# Mutating a minibinder against an N-acetyltransferase domain-containing protein

The binder covers a surface of its target, an N-acetyltransferase domain-containing protein, where helices and loops present hydrophobic side chains among lysines and arginines. Every structure and outcome here is computed, with no affinity measurement behind it.

Target sequence: MSVLVDDRRTGLEIGYAATDWTNPITFDDYEQAMRDWSVQTIVKNSQPIGAVYRKGDELHVSILPAWRCQWVTKGILRQLFNRKKIATQVSAGHDYMYGILERLGFKQTTGNWMVKEQNHGH

Starting binder, a helical protein of 85 residues: MSEKEEKIYEALLIAAESPYLHLILAQQFGGGANDLKDMVKNIKEYEEVKEVFEKAIANYEEEGDEDLAKEAKKKLKKVKKILGL

Predicted structure:
Amino acid sequence: MSVLVDDRRTGLEIGYAATDWTNPITFDDYEQAMRDWSVQTIVKNSQPIGAVYRKGDELHVSILPAWRCQWVTKGILRQLFNRKKIATQVSAGHDYMYGILERLGFKQTTGNWMVKEQNHGH
Amino acid sequence: MSEKEEKIYEALLIAAESPYLHLILAQQFGGGANDLKDMVKNIKEYEEVKEVFEKAIANYEEEGDEDLAKEAKKKLKKVKKILGL
């Protein structure tokens, strides 16, 4: 069973560990860079497996490599997308993500930004 | 592409019919890839594709996504036939 937990410290540690650092920064610098972001931990069977970052409409998800095939379900995506508007950026070298995000209801807007809007008032 | 790579690509096309499995492929094999054809270059053995399906199915069953589990099992049967597993 996968749940989002309001555990900022664990989420930051997981996100830091899940990042493939080409130019490493310290955990302290990482924590400071993420200061304005809300951070949750994805927990599966009492095991922290990922981090969810939000700032305004922007959403980012980081998953530990060992769990990348074991986290995507309708339930967790519903929890992640439970907003009127969700925005995310597609990283360089990951162009396949545009098509996937479109099939999940996102549309490209400017540059590498993909936006999903929910029609809650209809 | 080699015969091995062509079979892997055919298997990835079957998986990608589901946006959920497509996202999982992206998570596992997407480093440095622009499309599914590029992802083939990150896969060395047929068993790696089977393992992705098996892990996804186990996750869907554990989380109660029975429709996703059923779909993935059906696709895995096709993929095993293509890959000779």

Each mutant is compared with the parent, the best design so far. Mutated positions belong to the binder, and the residues they contact belong to the target.

## 1. Tyr20→Glu, His22→Phe, Tyr60→Lys

Tyr20 lies against the target's Val72, Lys74 and Leu77. His22 touches Ile100 and hydrogen-bonds to Arg103, while Tyr60 grazes Val72 and Thr73. What happens when all three change?

Prediction: The mutant ranks far lower and has no reliable binding pose. Putting charges beside hydrophobic residues may be costly, though the effects cannot be separated.

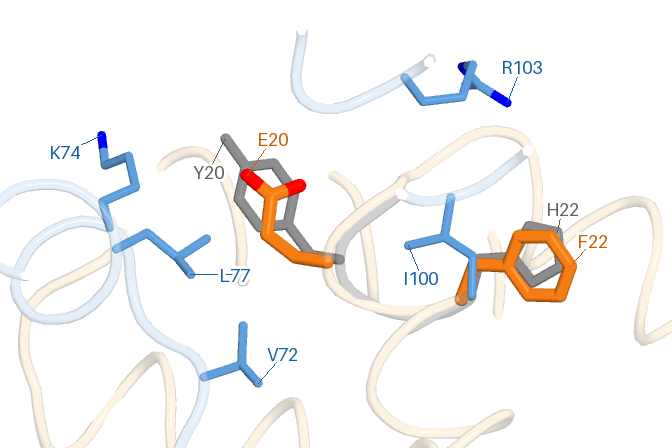
Tyr20→Glu and His22→Phe near Val72, Lys74, Leu77, Ile100 and Arg103, with old side chains gray, new ones orange and target residues blue. Throughout, dashed lines are the polar contacts of just the one model drawn; the text follows the consensus of the predictions, so the two can differ.

## 2. Lys55→Leu, Asn59→Gly

Lys55 rests on Cys69. Asn59 touches Gln70 and hydrogen-bonds to Lys44 and the Val72 backbone. How does the binder fare without these polar side chains?

Prediction: It ranks higher and becomes the parent. Leu55 covers Cys69 and Gln70, Gly59 makes little contact, and binder Ala56 gains a backbone hydrogen bond with Cys69. Those gains may outweigh the lost asparagine bonds.

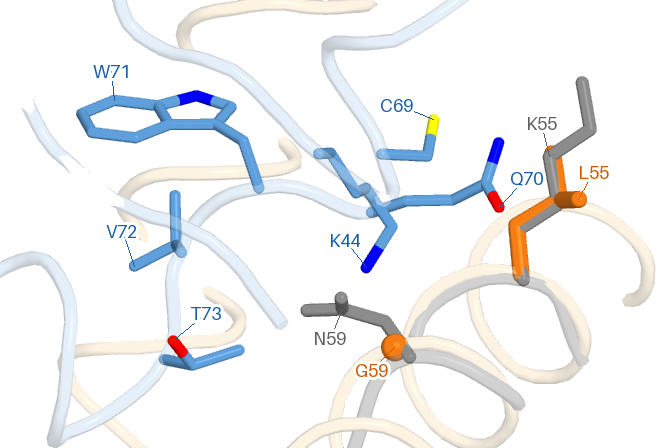
Asn59→Gly and Lys55→Leu beside target Lys44 and Cys69 through Thr73.

## 3. Leu23→Gln, Gly30→Asn, Glu63→Met

Leu23 sits among Val72, Met97 and Ile100, and Gly30 skims His94 and Tyr96. Glu63 touches Met1 and Thr73, hydrogen-bonds to Ser2 and forms a salt bridge with Lys44. What does redistributing polarity do?

Prediction: The ranking falls sharply, and no dependable pose emerges. A polar amide probably suits the hydrophobic patch poorly, and methionine cannot reproduce glutamate's polar bonds.

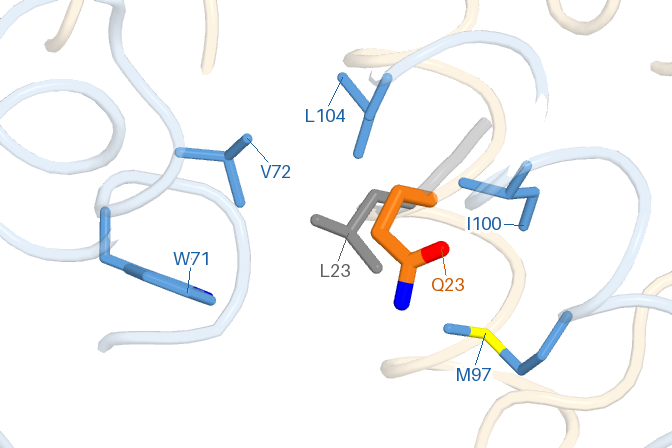
Leu23→Gln, overlaid on the parent's pose, near target Val72, Met97 and Ile100.

## 4. Ile24→Thr

Ile24 contacts Cys69 and Val72. How does a smaller, more polar side chain compare?

Prediction: Predicted affinity is far higher, and Thr24 is carried forward. It keeps the contact with Cys69 but loses Val72, so the contacts do not explain the gain.

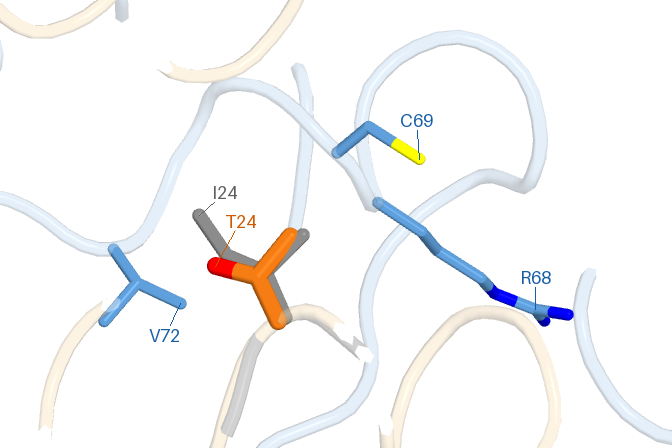
Ile24→Thr beside target Arg68, Cys69 and Val72.

## 5. Gln28→Phe, Gly59→Arg, Glu63→Pro

Gln28 touches Cys69, Gly59 brushes Gln70 and Thr73, and Glu63 bonds with Ser2 and Lys44. What follows from two larger residues and a proline?

Prediction: This mutant ranks far lower and cannot be placed with confidence. Proline lacks glutamate's charge and may distort the fourth helix, while Arg59 could repel Lys44.

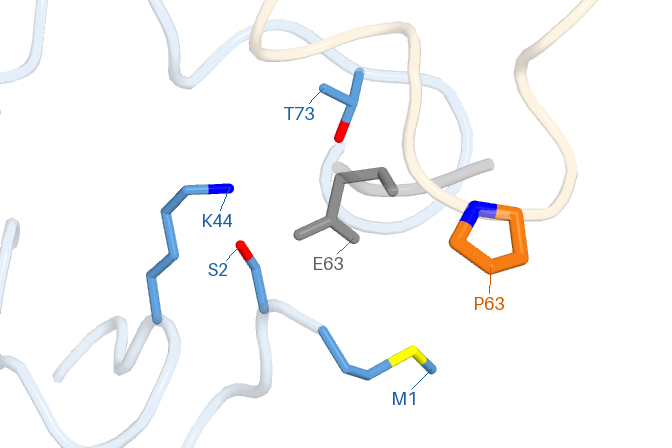
Glu63→Pro, overlaid on the parent's pose, near target Met1, Ser2, Lys44 and Thr73.

## 6. His22→Tyr, Leu55→Met, Leu68→Phe

His22 meets Ile100, Leu55 covers Cys69 and Gln70, and Leu68 leans on Lys74. How do these fairly conservative swaps fare?

Prediction: Together they rank lower. Tyr22 adds contact with Tyr96, Phe68 stays on Lys74, and Met55 loses Gln70. That loss may contribute, but no mutation is isolated.

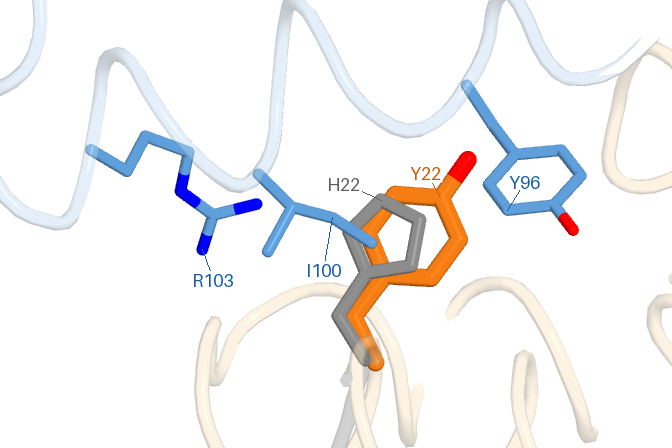
His22→Tyr beside target Tyr96, Ile100 and Arg103.

## 7. Gln27→Val, Leu68→Trp

Gln27 lies against Arg68 and Trp71, hydrogen-bonding to the latter, and Leu68 contacts Lys74. What if the first shrinks and the second grows?

Prediction: Predicted affinity is lower. Val27 keeps only Arg68. Trp68 reaches Thr73 and Lys74, which binder Tyr20 no longer touches. Losing the Trp71 bond is a plausible cause.

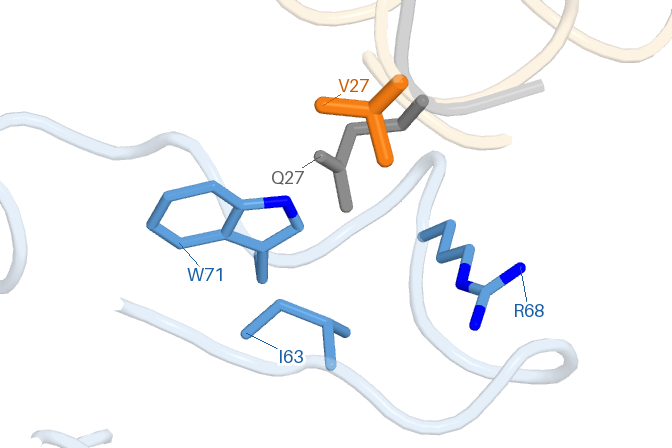
Gln27→Val near target Ile63, Arg68 and Trp71.

## 8. Gly31→Pro, Gly59→Asn, Leu68→Trp

Gly31, in a loop, has no consistent partner. Gly59 grazes Gln70 and Thr73, and Leu68 touches Lys74. What does enlarging all three do?

Prediction: The combination ranks higher and is the new parent. Asn59 recovers its bonds to Lys44 and the Val72 backbone. Trp68 spans Val72, Thr73 and Lys74, taking over from binder Tyr20. Pro31 only brushes Tyr96 but may stiffen its loop. Any of the three could contribute.

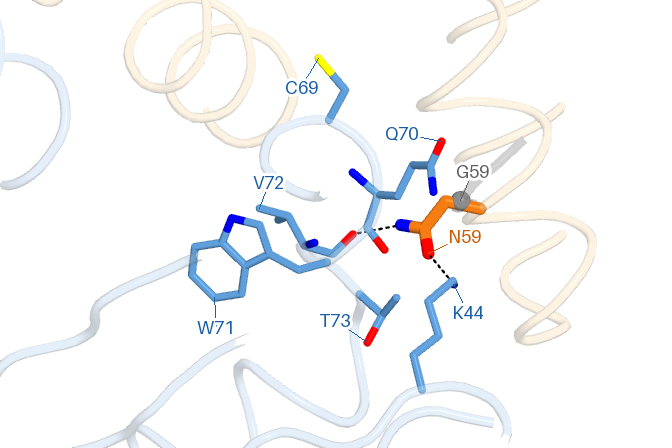
Gly59→Asn beside target Lys44, Gln70 and Val72.

## 9. His22→Tyr, Ala26→Val, Asn34→Ala

His22 touches Ile100 and bonds to Arg103. Ala26 rests on Tyr96, whose backbone hydrogen-bonds with that of Asn34. How does a more hydrophobic set compare?

Prediction: It ranks lower. Val26 adds contact with Ile100, but the hydrogen bonds from positions 22 and 34 disappear. The extra packing apparently does not compensate.

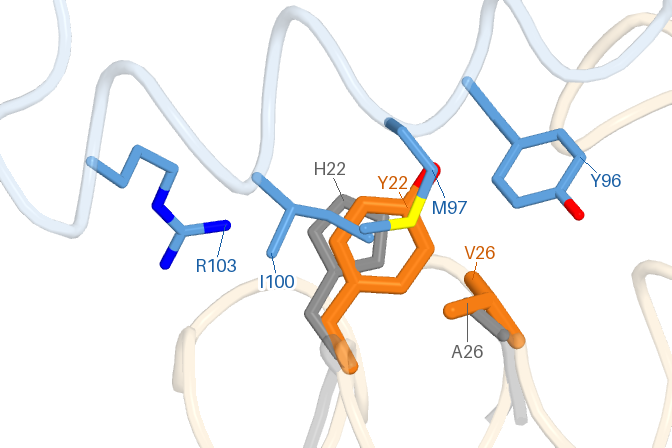
Ala26→Val and His22→Tyr near target Tyr96, Met97, Ile100 and Arg103.

## 10. Ala16→Asp, Asp35→Pro

Ala16 bonds to Arg103 through its backbone, and Asp35 lightly contacts Tyr96. What comes of adding one aspartate and trading another for proline?

Prediction: Predicted affinity is far lower, although Asp16 adds a salt bridge with Arg103 and Pro35 settles against Tyr96. Binder Asn34 and Met39 lose their backbone bond and packing with Tyr96, respectively, suggesting that proline reshapes the loop.

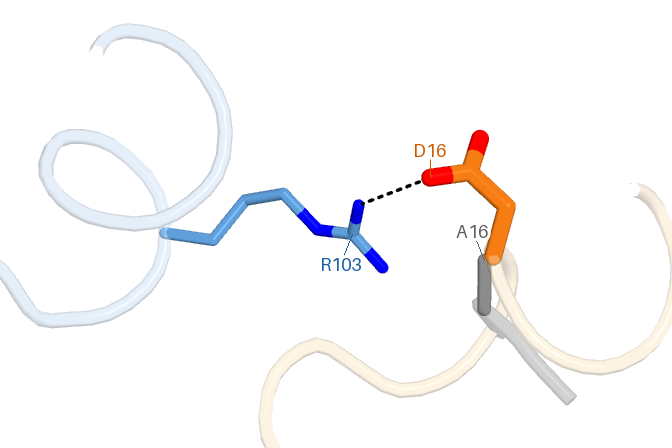
Ala16→Asp beside target Arg103.

## 11. Ala26→Ile, Gln27→Val, Ala56→Val

Ala26 contacts Tyr96, Gln27 engages Arg68 and Trp71, and Ala56 just reaches Cys69. What do branched hydrophobic residues do here?

Prediction: The mutant ranks far lower. Ile26 adds Ile100 and Val56 presses on Cys69, but the Trp71 bond goes. Binder Asn34 and Met39 lose their hold on Tyr96, and binder Glu63 loses a bond to Ser2. Added bulk may wedge the surfaces apart.

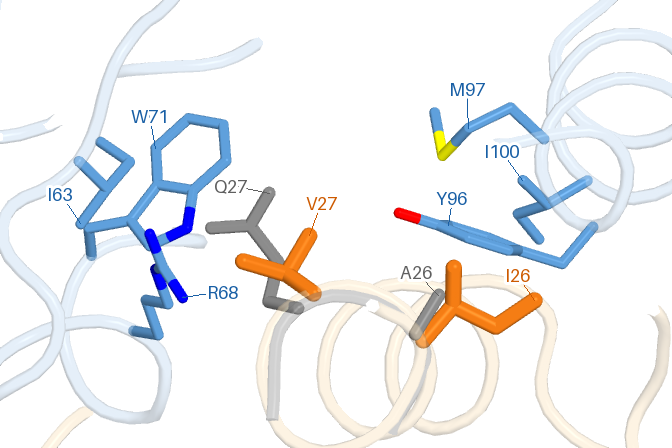
Ala26→Ile and Gln27→Val near target Arg68, Trp71, Tyr96 and Ile100.

## 12. Ala26→Arg

Ala26 sets its small side chain against Tyr96. What does a long, charged one do?

Prediction: Arginine ranks lower. It still touches Tyr96, but binder Asn34 and Met39 again lose their interactions there, and binder His22 loses its Arg103 bond. Alongside the valine and isoleucine mutants, this suggests that position 26 has little spare room.

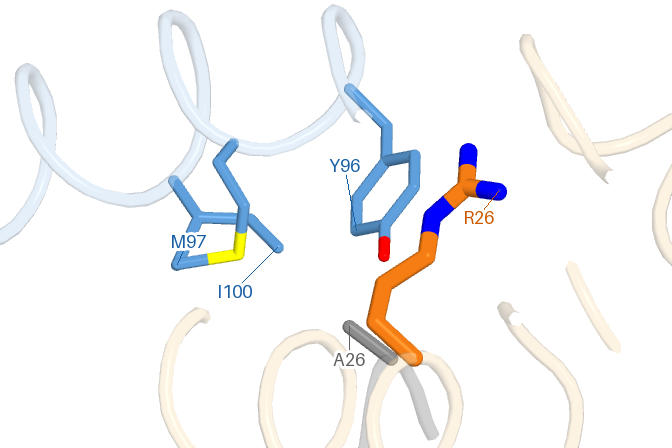
Ala26→Arg beside target Tyr96, Met97 and Ile100.

## 13. His22→Gln, Tyr60→Phe

His22 contacts Ile100 and bonds to Arg103, while Tyr60 skims Val72. Do these replacements matter?

Prediction: The ranking is essentially unchanged, so the parent stays. Gln22 reproduces histidine's contacts and Phe60 remains peripheral, which probably explains the tolerance.

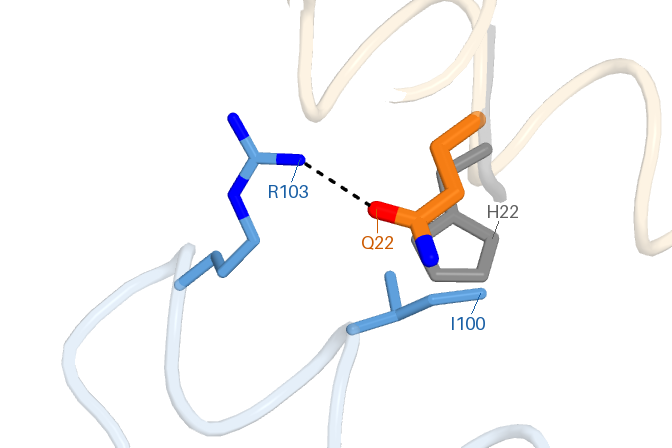
His22→Gln beside target Ile100 and Arg103.

## 14. Val52→Ile, Glu63→His, Asp65→Asn

Val52 touches Cys69, Glu63 hydrogen-bonds to Met1 and Ser2, and Asp65 bonds to the Lys74 backbone. What if the valine grows and both acids go?

Prediction: Predicted affinity is far lower. Ile52 and Asn65 preserve the old contacts, while His63 touches Lys44 and loses the Met1 bond. Such modest changes explain little, but removing negative charge near the target's lysines may matter.

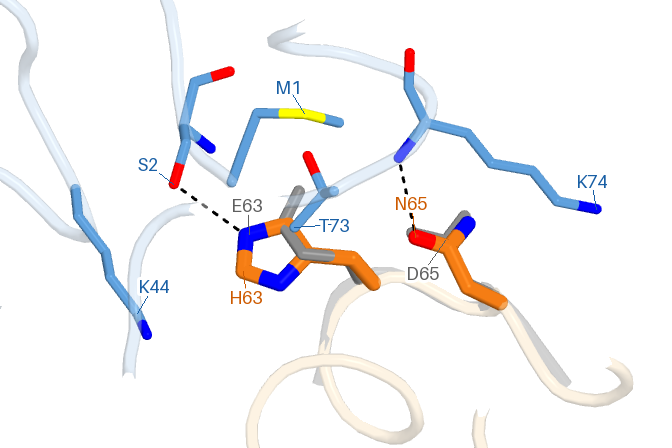
Glu63→His and Asp65→Asn near target Met1, Ser2, Lys44, Thr73 and Lys74.

## 15. Ala16→Asp, Glu17→Asp, Asn59→Glu

The backbones of Ala16 and Glu17 bond to Arg103, and Asn59 links Lys44 with the Val72 backbone. How does extra negative charge fare?

Prediction: It ranks far lower, despite salt bridges from Asp16 to Arg103 and Glu59 to Lys44. Asp17 loses its Arg103 bond, Glu59 lacks the Val72 bond, and binder Glu63 stops bonding to Ser2. Charge pairing seems a poor substitute for these hydrogen bonds.

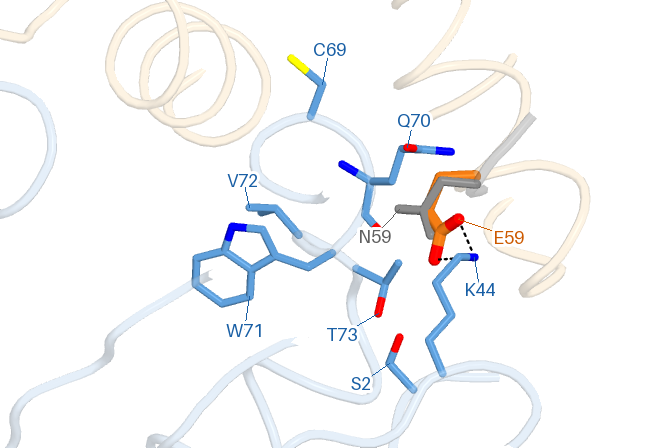
Asn59→Glu near target Ser2, Lys44, Gln70, Val72 and Thr73.

## 16. Pro19→Phe

Pro19, early in the second helix, rests against Arg103. What does an aromatic ring do there?

Prediction: The mutant ranks far lower and adopts a different pose, with Phe19 only grazing Arg68 and Val72. The original fit may depend on proline's compact, rigid shape.

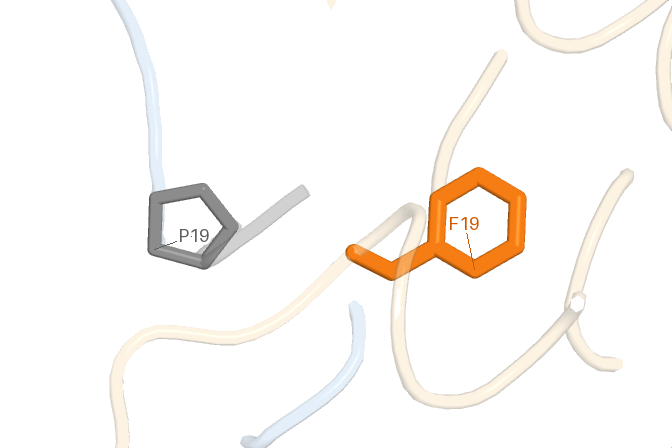
Pro19→Phe, with the parent overlaid on the mutant's pose.

## 17. Leu23→Asn, Glu62→Tyr, Asp67→Ser

Leu23 nestles among Val72, Met97 and Ile100. Glu62 pairs with Lys44 and bonds to Asn45, and Asp67 pairs with Lys74. How do neutral polar replacements compare?

Prediction: Predicted affinity is far lower. Asn23 scarcely reaches the hydrophobic patch, and Tyr62 and Ser67 make hydrogen bonds but no salt bridges. As with glutamine, polarity at position 23 is a likely cost, possibly compounded by the lost charges.

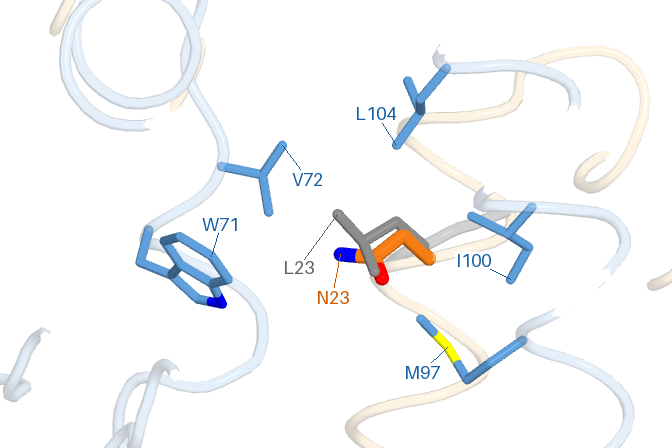
Leu23→Asn near target Trp71, Val72, Met97, Ile100 and Leu104.

## What does this target want from a binder?

The best design is mutant 8, which ranks far higher than the start and has a confidently predicted interface. It carries Ile24→Thr, Gly31→Pro, Lys55→Leu and Leu68→Trp, with position 59 back to asparagine.

Final binder: MSEKEEKIYEALLIAAESPYLHLTLAQQFGPGANDLKDMVKNIKEYEEVKEVFELAIANYEEEGDEDWAKEAKKKLKKVKKILGL

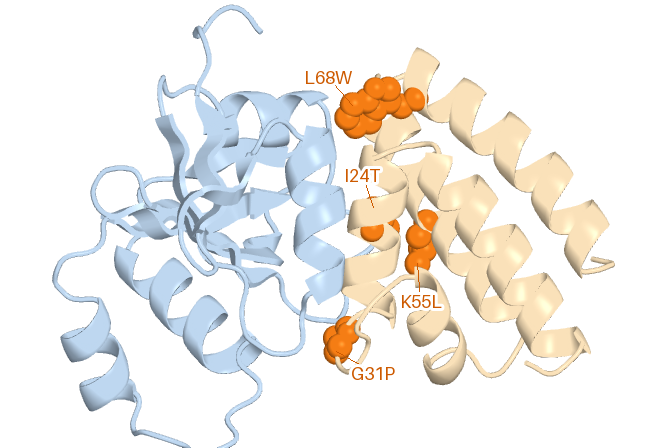
The final complex, with the target pale blue, the binder pale orange and side chains that differ from the start as orange spheres.

On the binder's second helix, the predictions favor compact Pro19 against Arg103, hydrophobic Leu23 among Val72, Met97 and Ile100, small Ala26 against Tyr96, and Gln27 bonded to Trp71. Histidine or glutamine at 22 can bond to Arg103. Threonine at 24, beside Cys69, is the only gain traced to a single mutation.

Further along the binder, they favor a loop that keeps the Asn34 backbone bonded to Tyr96, Leu55 on Cys69 and Gln70, and Trp68 across Val72 to Lys74. Binder Asn59 and the acids at 62, 63, 65 and 67 complement the target's N-terminus, Lys44 and Lys74, although this evidence comes from combined mutations.

The predictions argue against bulk at 19 or 26, polar residues at 23 and loss of those acids. They also disfavor new salt bridges or packing that come at the expense of existing backbone hydrogen bonds.